The target is a LysR family transcriptional regulator from Bacillales, with this sequence: MEYRDWQILHMLYQEQNITKTAQALYISQPALTKRLRQIEKEFDVQIVQRGPRGVQFTPEGEYLARCADEMLLRLRKIKEHVANMKETVTGTLRLGVSNYFARCQLPRLLKLFHRSILVWS

The starting binder is a nanobody, numbered sequentially along its chain: QVQLVESGGGLVQAGGSLRLSCAVSGRTDSIRAMGWFRQAPGKEREFVAGIFLALGTTYVADSAKGRFTISRDNAKNSVYLQMDSLKPEDTALYYCAALERLISRKDFKGGEMDYWGQGTQVTVSS

Computed backbone of the complex, before any changes:
Amino acid sequence: MEYRDWQILHMLYQEQNITKTAQALYISQPALTKRLRQIEKEFDVQIVQRGPRGVQFTPEGEYLARCADEMLLRLRKIKEHVANMKETVTGTLRLGVSNYFARCQLPRLLKLFHRSILVWS
Amino acid sequence: QVQLVESGGGLVQAGGSLRLSCAVSGRTDSIRAMGWFRQAPGKEREFVAGIFLALGTTYVADSAKGRFTISRDNAKNSVYLQMDSLKPEDTALYYCAALERLISRKDFKGGEMDYWGQGTQVTVSS
């Protein structure tokens, strides 16, 4: 699973339409279908099937779409937090000990702060 | 758990502009989508604009396309509806609404929301 795969699942559920999903994500319909099939192979499930009005999500597909929504929303909130930290630190670099960084839920950033400030560049 | 408070309504002449605000309080971290709906006297509540928070995707009703813009200010925990080129037919009680679950765009436009504000009146005089 890659970031693009979460976007495809979320947008496909939102639009209920493969063509509109591809348009919204600025990718070709063949590229969308290829990624969708790769996700299906990874989880050994069918995500969508043909329905009366285009795509219809399977129960497994709906679960994966909920996971995508949660993952994307979490990532957006992390990006917003990091952006606020940049505004707070503009003009003076504050390494890792700020309460703002401590609220970040990215273990990688906390790990880099603790062990490898020297690699921060 | 989630409370929504609209503001910014009022009386404005046709062609004018208003900006509605929706302040969100309570358990805001669970919100997945937010929107604006409106209800004119004697009519059913209808979708105006919406925003899905995961990707920031926005949708605007055909009657308001090109005139209304929905946006979010994460720092202030607020959602806005910028209304330009207002017409007398835009006169209505405008509601902010929020949702804590996954939903399709179609069902969202249908008003299947979890929380509703009390509304703010917008009156457009000719």

The site is mostly helical. On one side, target H10, Y13, Q14, E15 and the loop residue Q16 meet the nanobody's CDR2 and CDR3 loops. On the other, a stretch from target A65 to E80 offers the acidic D69, the basic R66 and R76, and the hydrophobic L72 and L73. All structures and binding changes here come from computation on predicted interfaces, and none is measured. Each mutant is built on the best design so far, called the baseline, and compared with it.

The first mutant, E100D/G110P, changes two CDR3 residues that have no stable contact with the target. The pair is predicted to be harmless, with no clear gain, so the baseline stays. Neither new residue engages the target, although binder T57 picks up a hydrogen bond to target Q14. These positions probably tolerate the swaps because they lie outside the contact surface.

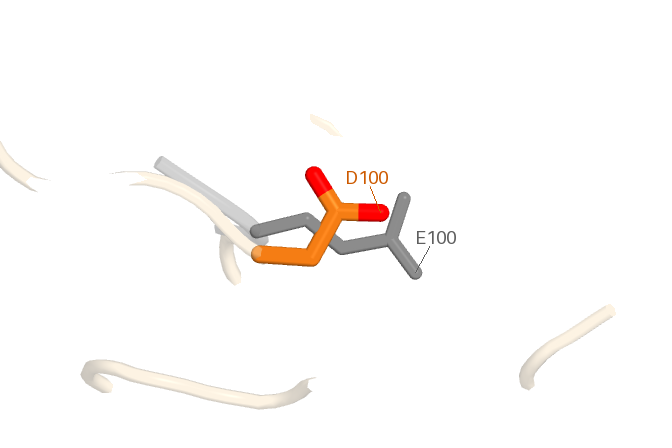
E100D, with no target residue near enough to draw; close-ups show the old side chain in gray, the new one in orange and target residues in blue. Throughout, dashed lines are the polar contacts of just the one model drawn; a bond that most other predictions lack is treated as absent in the text.

In L53F/S104Y, the original leucine hydrogen-bonds through its backbone to target R76, and the serine rests against target Q16. Predicted affinity is about the same, and the swaps are not kept. F53 preserves the bond, as expected of a contact that does not use the side chain. Y104 reaches target E15 as well as Q16, but extra contact with this polar patch seems to add little.

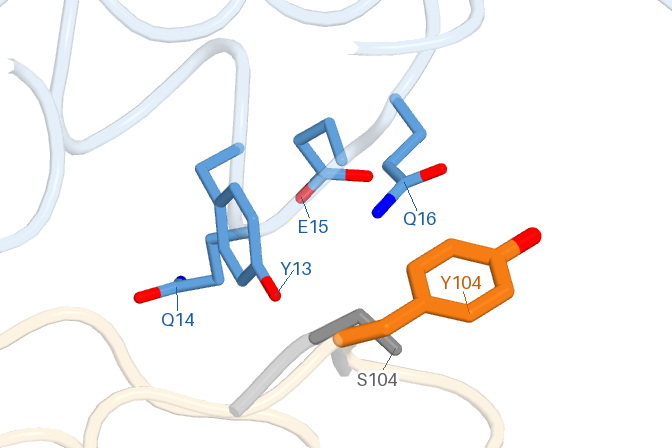
S104Y beside target Y13, Q14, E15 and Q16.

I103E/S104G replaces an isoleucine that grazes target Y13 and Q14, along with the serine against target Q16. Predicted binding is weaker. E103 only brushes target R66, and G104 only brushes target Y13. Binder Y59 also loses its hold on target Q14, and binder L102 leaves target A65. A flexible glycine next to a new charge may unsettle CDR3 and shift the nanobody.

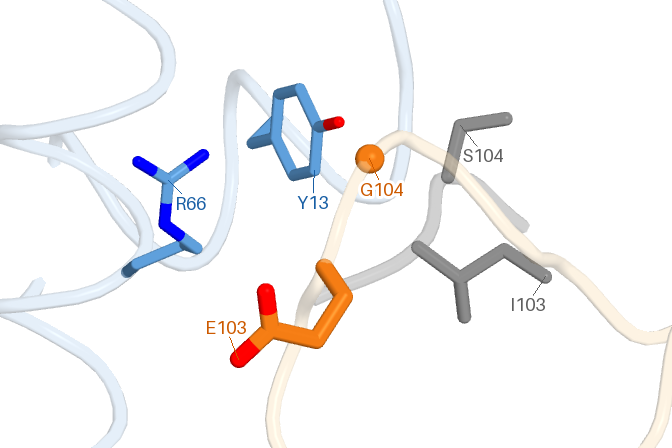
S104G and I103E near target Y13 and R66, with the old binder laid onto the new pose.

T57L/Y59L moves to CDR2, where the threonine lightly touches target M11 and Q14, and the tyrosine lies against Q14 and hydrogen-bonds to target Q14 and E15. The modelled interface deteriorates. L57 settles against target M11, but L59 finds no lasting partner. Leucine lacks tyrosine's reach and hydroxyl group, and the new hydrophobic contact probably cannot make up for the lost hydrogen bonds.

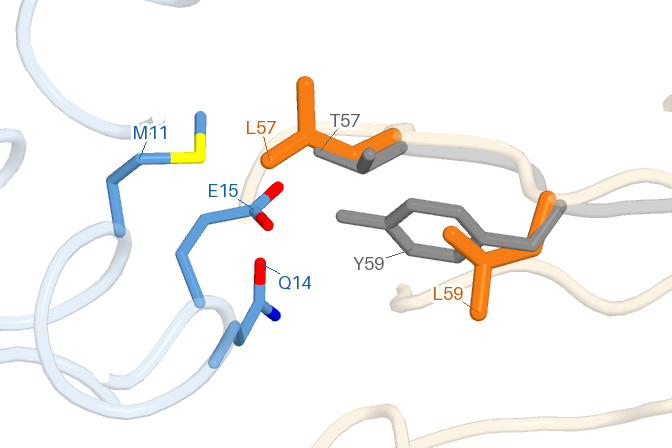
Y59L and T57L with target M11, Q14 and E15.

R32S/S104P changes a CDR1 arginine that forms a salt bridge with target D69 and leans on target L73, plus the serine beside target Q16. This mutant is predicted to bind more tightly and becomes the baseline. S32 hydrogen-bonds to D69, P104 touches target Y13 as well as Q16, and binder A54 and L102 both gain contact with target H10. Proline may stiffen CDR3 while the small serine lets the loops sit closer, though the two effects cannot be separated.

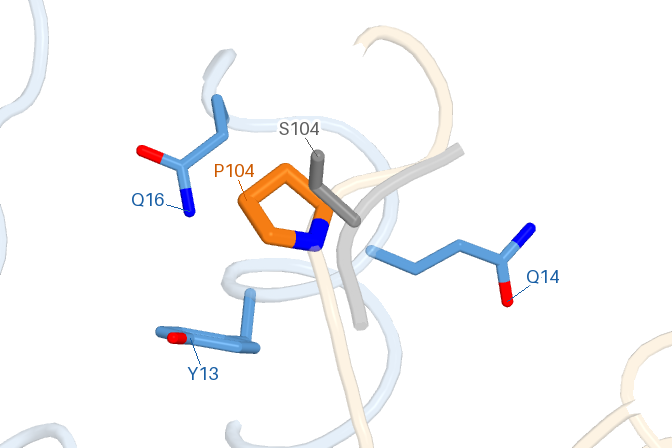
S104P with target Y13, Q14 and Q16.

S32N/L102T alters the serine bonded to target D69 and a CDR3 leucine nestled among target H10, Y13, A65 and D69. Predicted affinity is far lower. The mutant cannot be placed confidently on the target, so its contacts are unknown. One plausible cause is that the shorter, more polar threonine cannot fill the leucine's niche, although asparagine may contribute.

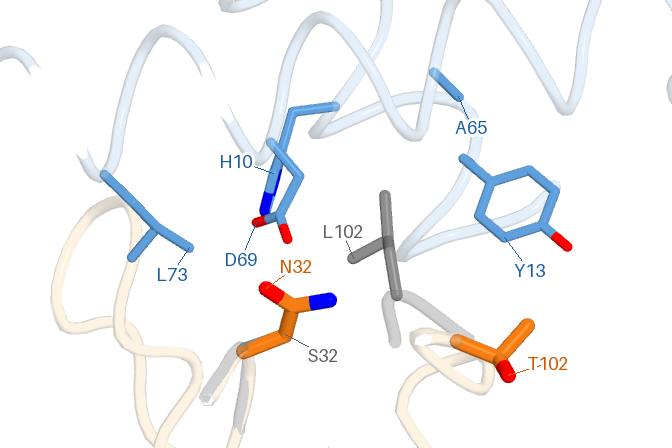
L102T and S32N laid onto the earlier design's pose, with target H10, Y13, A65, D69 and L73.

In F52E/K106Y, the phenylalanine being replaced lies against target H10 and Q14, and the lysine sits near the similarly charged target R53. The pair is predicted to be very harmful, and no reliable binding arrangement emerges. Removing the lysine might ease repulsion, but any such benefit is probably outweighed by putting a carboxylate where an aromatic ring covered the target helix.

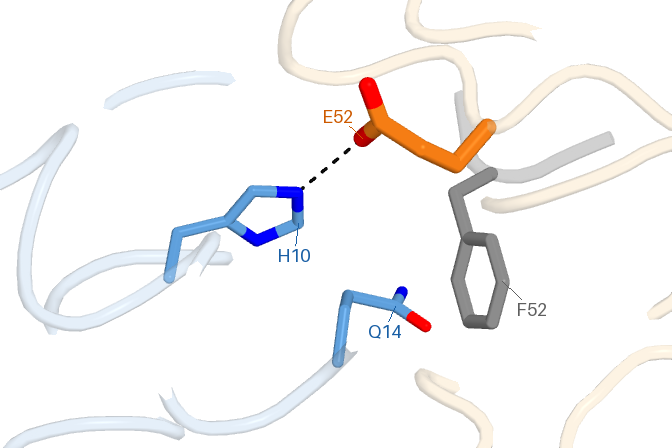
F52E with target H10 and Q14.

A33G/R105K changes a CDR1 alanine with no stable target contact and a CDR3 arginine. The arginine lies along target Q14 and E15, near the positive target K20, with a backbone-to-backbone hydrogen bond to Q14 and a salt bridge to E15. Predicted binding is stronger, and both swaps join R32S/S104P in the baseline. K105 keeps the hydrogen bond and salt bridge with less packing, while G33 stays off the target. The contacts do not explain the gain or show which swap provides it.

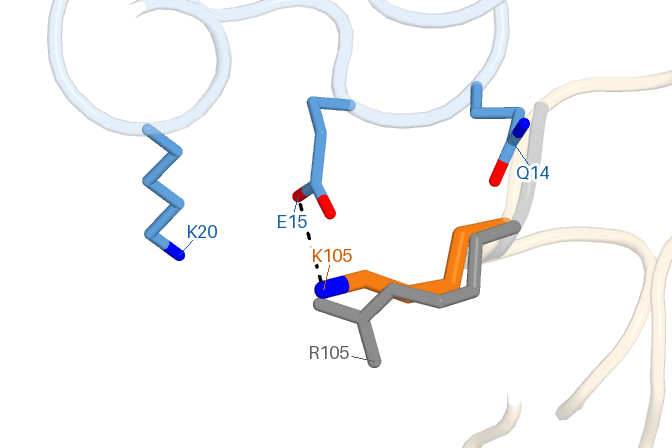
R105K with target Q14, E15 and K20.

Y59V/P104Q replaces the tyrosine bonded to target Q14 and E15 and the proline resting on target Y13 and Q16. The modelled interface deteriorates sharply. Q104 keeps the proline's partners, but V59 has none, and binder S32 loses its bond to target D69. As with leucine at 59, a short nonpolar side chain cannot supply the tyrosine's hydrogen bonds. Losing proline's rigidity may add to the cost.

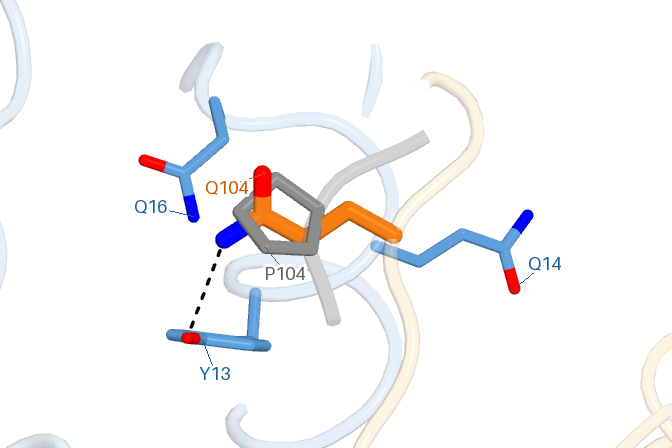
P104Q with target Y13, Q14 and Q16.

F52D/A54P alters CDR2, where the phenylalanine now touches target Q14 and the alanine tucks against target H10, L72 and L73. This mutant is predicted to bind much more weakly. D52 hydrogen-bonds to H10 and Q14, and P54 retains the alanine's partners, yet the bonds from binder S32 to target D69 and from binder Y59 to target E15 disappear. Stripping water from aspartate may cost more than its new bonds return, and proline may strain the loop.

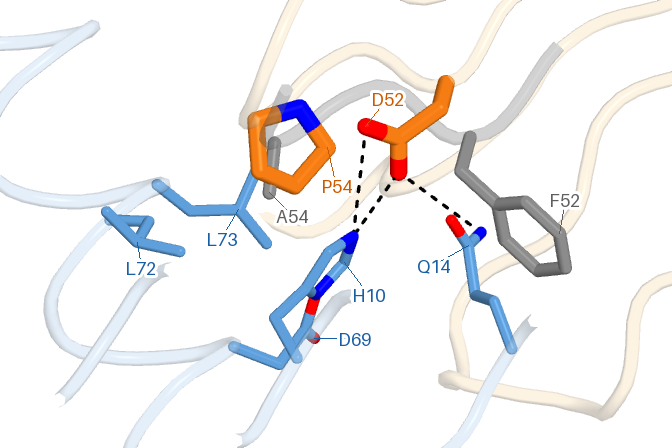
A54P and F52D with target H10, Q14, D69, L72 and L73.

Next comes L102V/P104A. The leucine contacts target H10, Y13, A65 and D69 and bonds through its backbone to target R66, while the proline meets target Y13 and Q16. Predicted binding is far weaker. V102 touches Y13, R66 and D69 but misses H10 and A65, and A104 trades Q16 for target Q14. Binder S32 and Y59 lose hydrogen bonds too. Valine seems too short for the niche, and alanine may leave the loop looser.

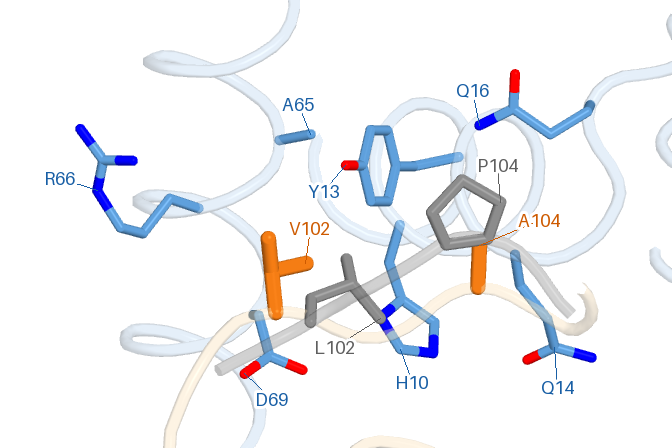
L102V and P104A with target H10, Y13, Q14, Q16, A65, R66 and D69.

T57I/L102I swaps the threonine that skims target M11 and Q14, and the same leucine between target H10, Y13, A65 and D69. Predicted affinity is much lower, and the complex is too uncertain for its contacts to be read. Isoleucine matches leucine in size but branches nearer the backbone, so shape may matter here as well as hydrophobicity. An effect of T57I cannot be excluded.

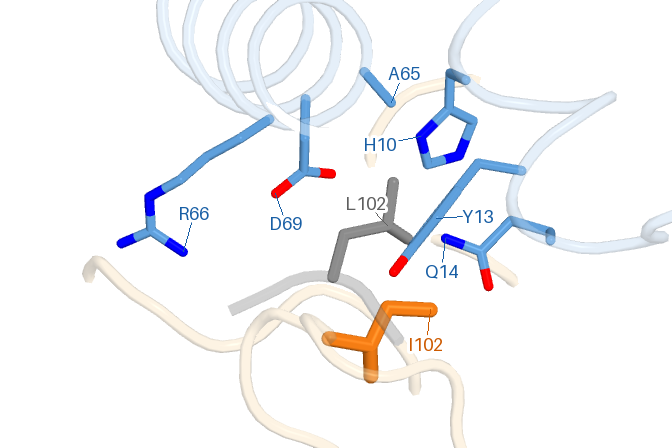
L102I with target H10, Y13, Q14, A65, R66 and D69.

S32Y/K105R changes the serine bonded to target D69 and the lysine that engages target Q14 and E15. Together the swaps are predicted to be very harmful. R105 preserves the backbone bond and salt bridge. Y32 presses on D69 without a hydrogen bond, and binder A54 and L102 both come away from target H10. Since earlier baselines accommodate R105, the likelier cause is the rigid tyrosine ring propping the surfaces apart.

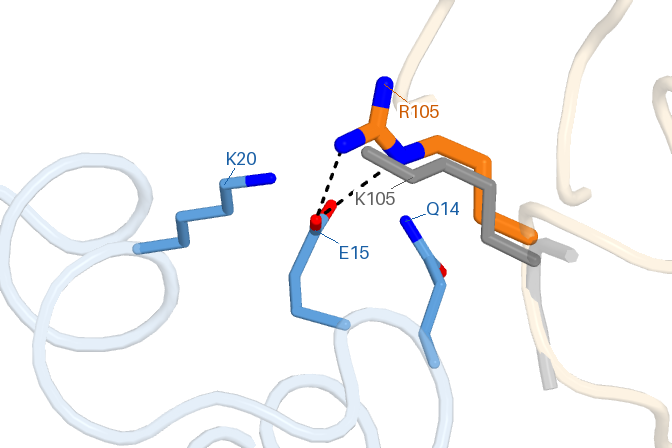
K105R with target Q14, E15 and K20.

F52N/A54R returns to the phenylalanine on target Q14 and the alanine against target H10, L72 and L73. The modelled interface deteriorates greatly. This happens even though N52 hydrogen-bonds to H10 and Q14 and R54 adds a salt bridge to target D69. Binder S32 loses its own bond to D69, so the arginine may simply displace an existing partner, while asparagine may be a poor substitute for the ring's broad nonpolar face.

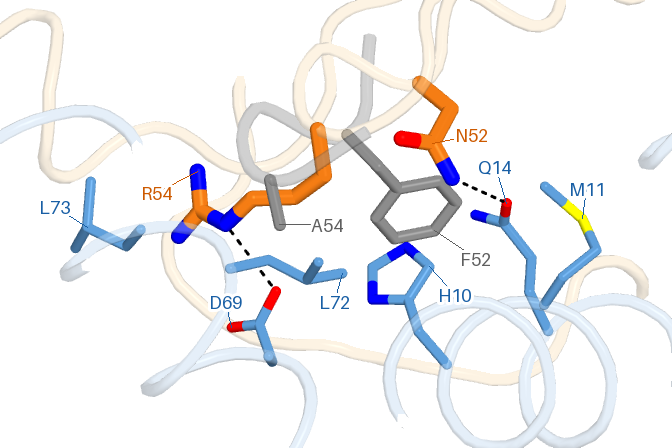
A54R and F52N with target H10, M11, Q14, D69, L72 and L73.

A54R/P104T again replaces the alanine beside target H10, L72 and L73, this time with a swap of the proline on target Y13 and Q16. The mutant is predicted to bind more weakly. T104 keeps both partners. R54 bridges to target D69 but leaves L72 and approaches the positive target R76, and binder S32 again loses D69. A long, charged side chain probably suits this partly hydrophobic spot poorly, though the missing proline may also count.

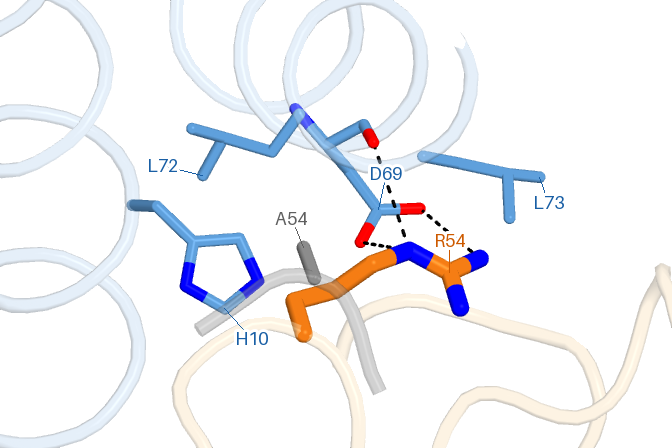
A54R with target H10, D69, L72 and L73.

L102V/K105R changes the leucine lodged among target H10, Y13, A65 and D69, and the lysine paired with target Q14 and E15. Predicted binding is much weaker, with no dependable placement on the target. Every mutant that replaces L102 suffers a large predicted loss, which points toward the valine, although reversing R105K may contribute.

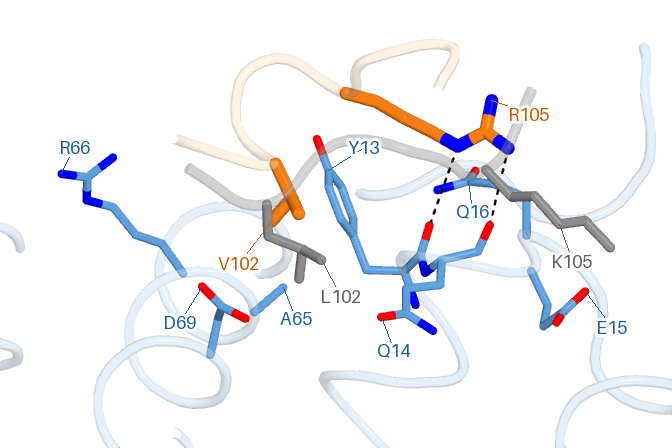
L102V and K105R with target Y13, Q14, E15, Q16, A65, R66 and D69.

The best design overall is R32S/A33G/S104P/R105K, with far higher predicted affinity than the start: QVQLVESGGGLVQAGGSLRLSCAVSGRTDSISGMGWFRQAPGKEREFVAGIFLALGTTYVADSAKGRFTISRDNAKNSVYLQMDSLKPEDTALYYCAALERLIPKKDFKGGEMDYWGQGTQVTVSS

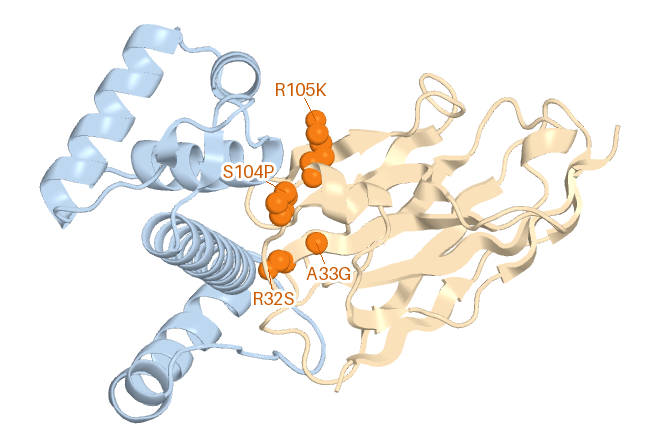
The whole final complex, with the target in pale blue, the binder in pale orange and side chains that differ from the start as orange spheres.

Against this target, the predictions favor closely fitted nonpolar side chains bordered by specific polar contacts. Because the swaps come in pairs, each preference is an inference. Binder position 102 appears to need leucine to fit among target H10, Y13, A65 and D69. In CDR2, the favored residues are an aromatic F52 against target Q14, a small A54 against target H10, L72 and L73, and Y59 for hydrogen bonds to target Q14 and E15. Binder L55 adds packing on target Q7, H10 and L72, though it is never varied. Around this core, the predictions favor a small hydrogen-bonding S32 facing target D69, P104 against target Y13 and Q16, and K105, introduced with G33, pairing with target E15.

The swaps to avoid are beta-branched residues at binder position 102, acidic or small polar ones at 52, aliphatic ones at 59, a bulky ring at 32 and arginine at 54. A new hydrogen bond or salt bridge is not enough to raise predicted affinity here when it comes at the expense of the existing fit.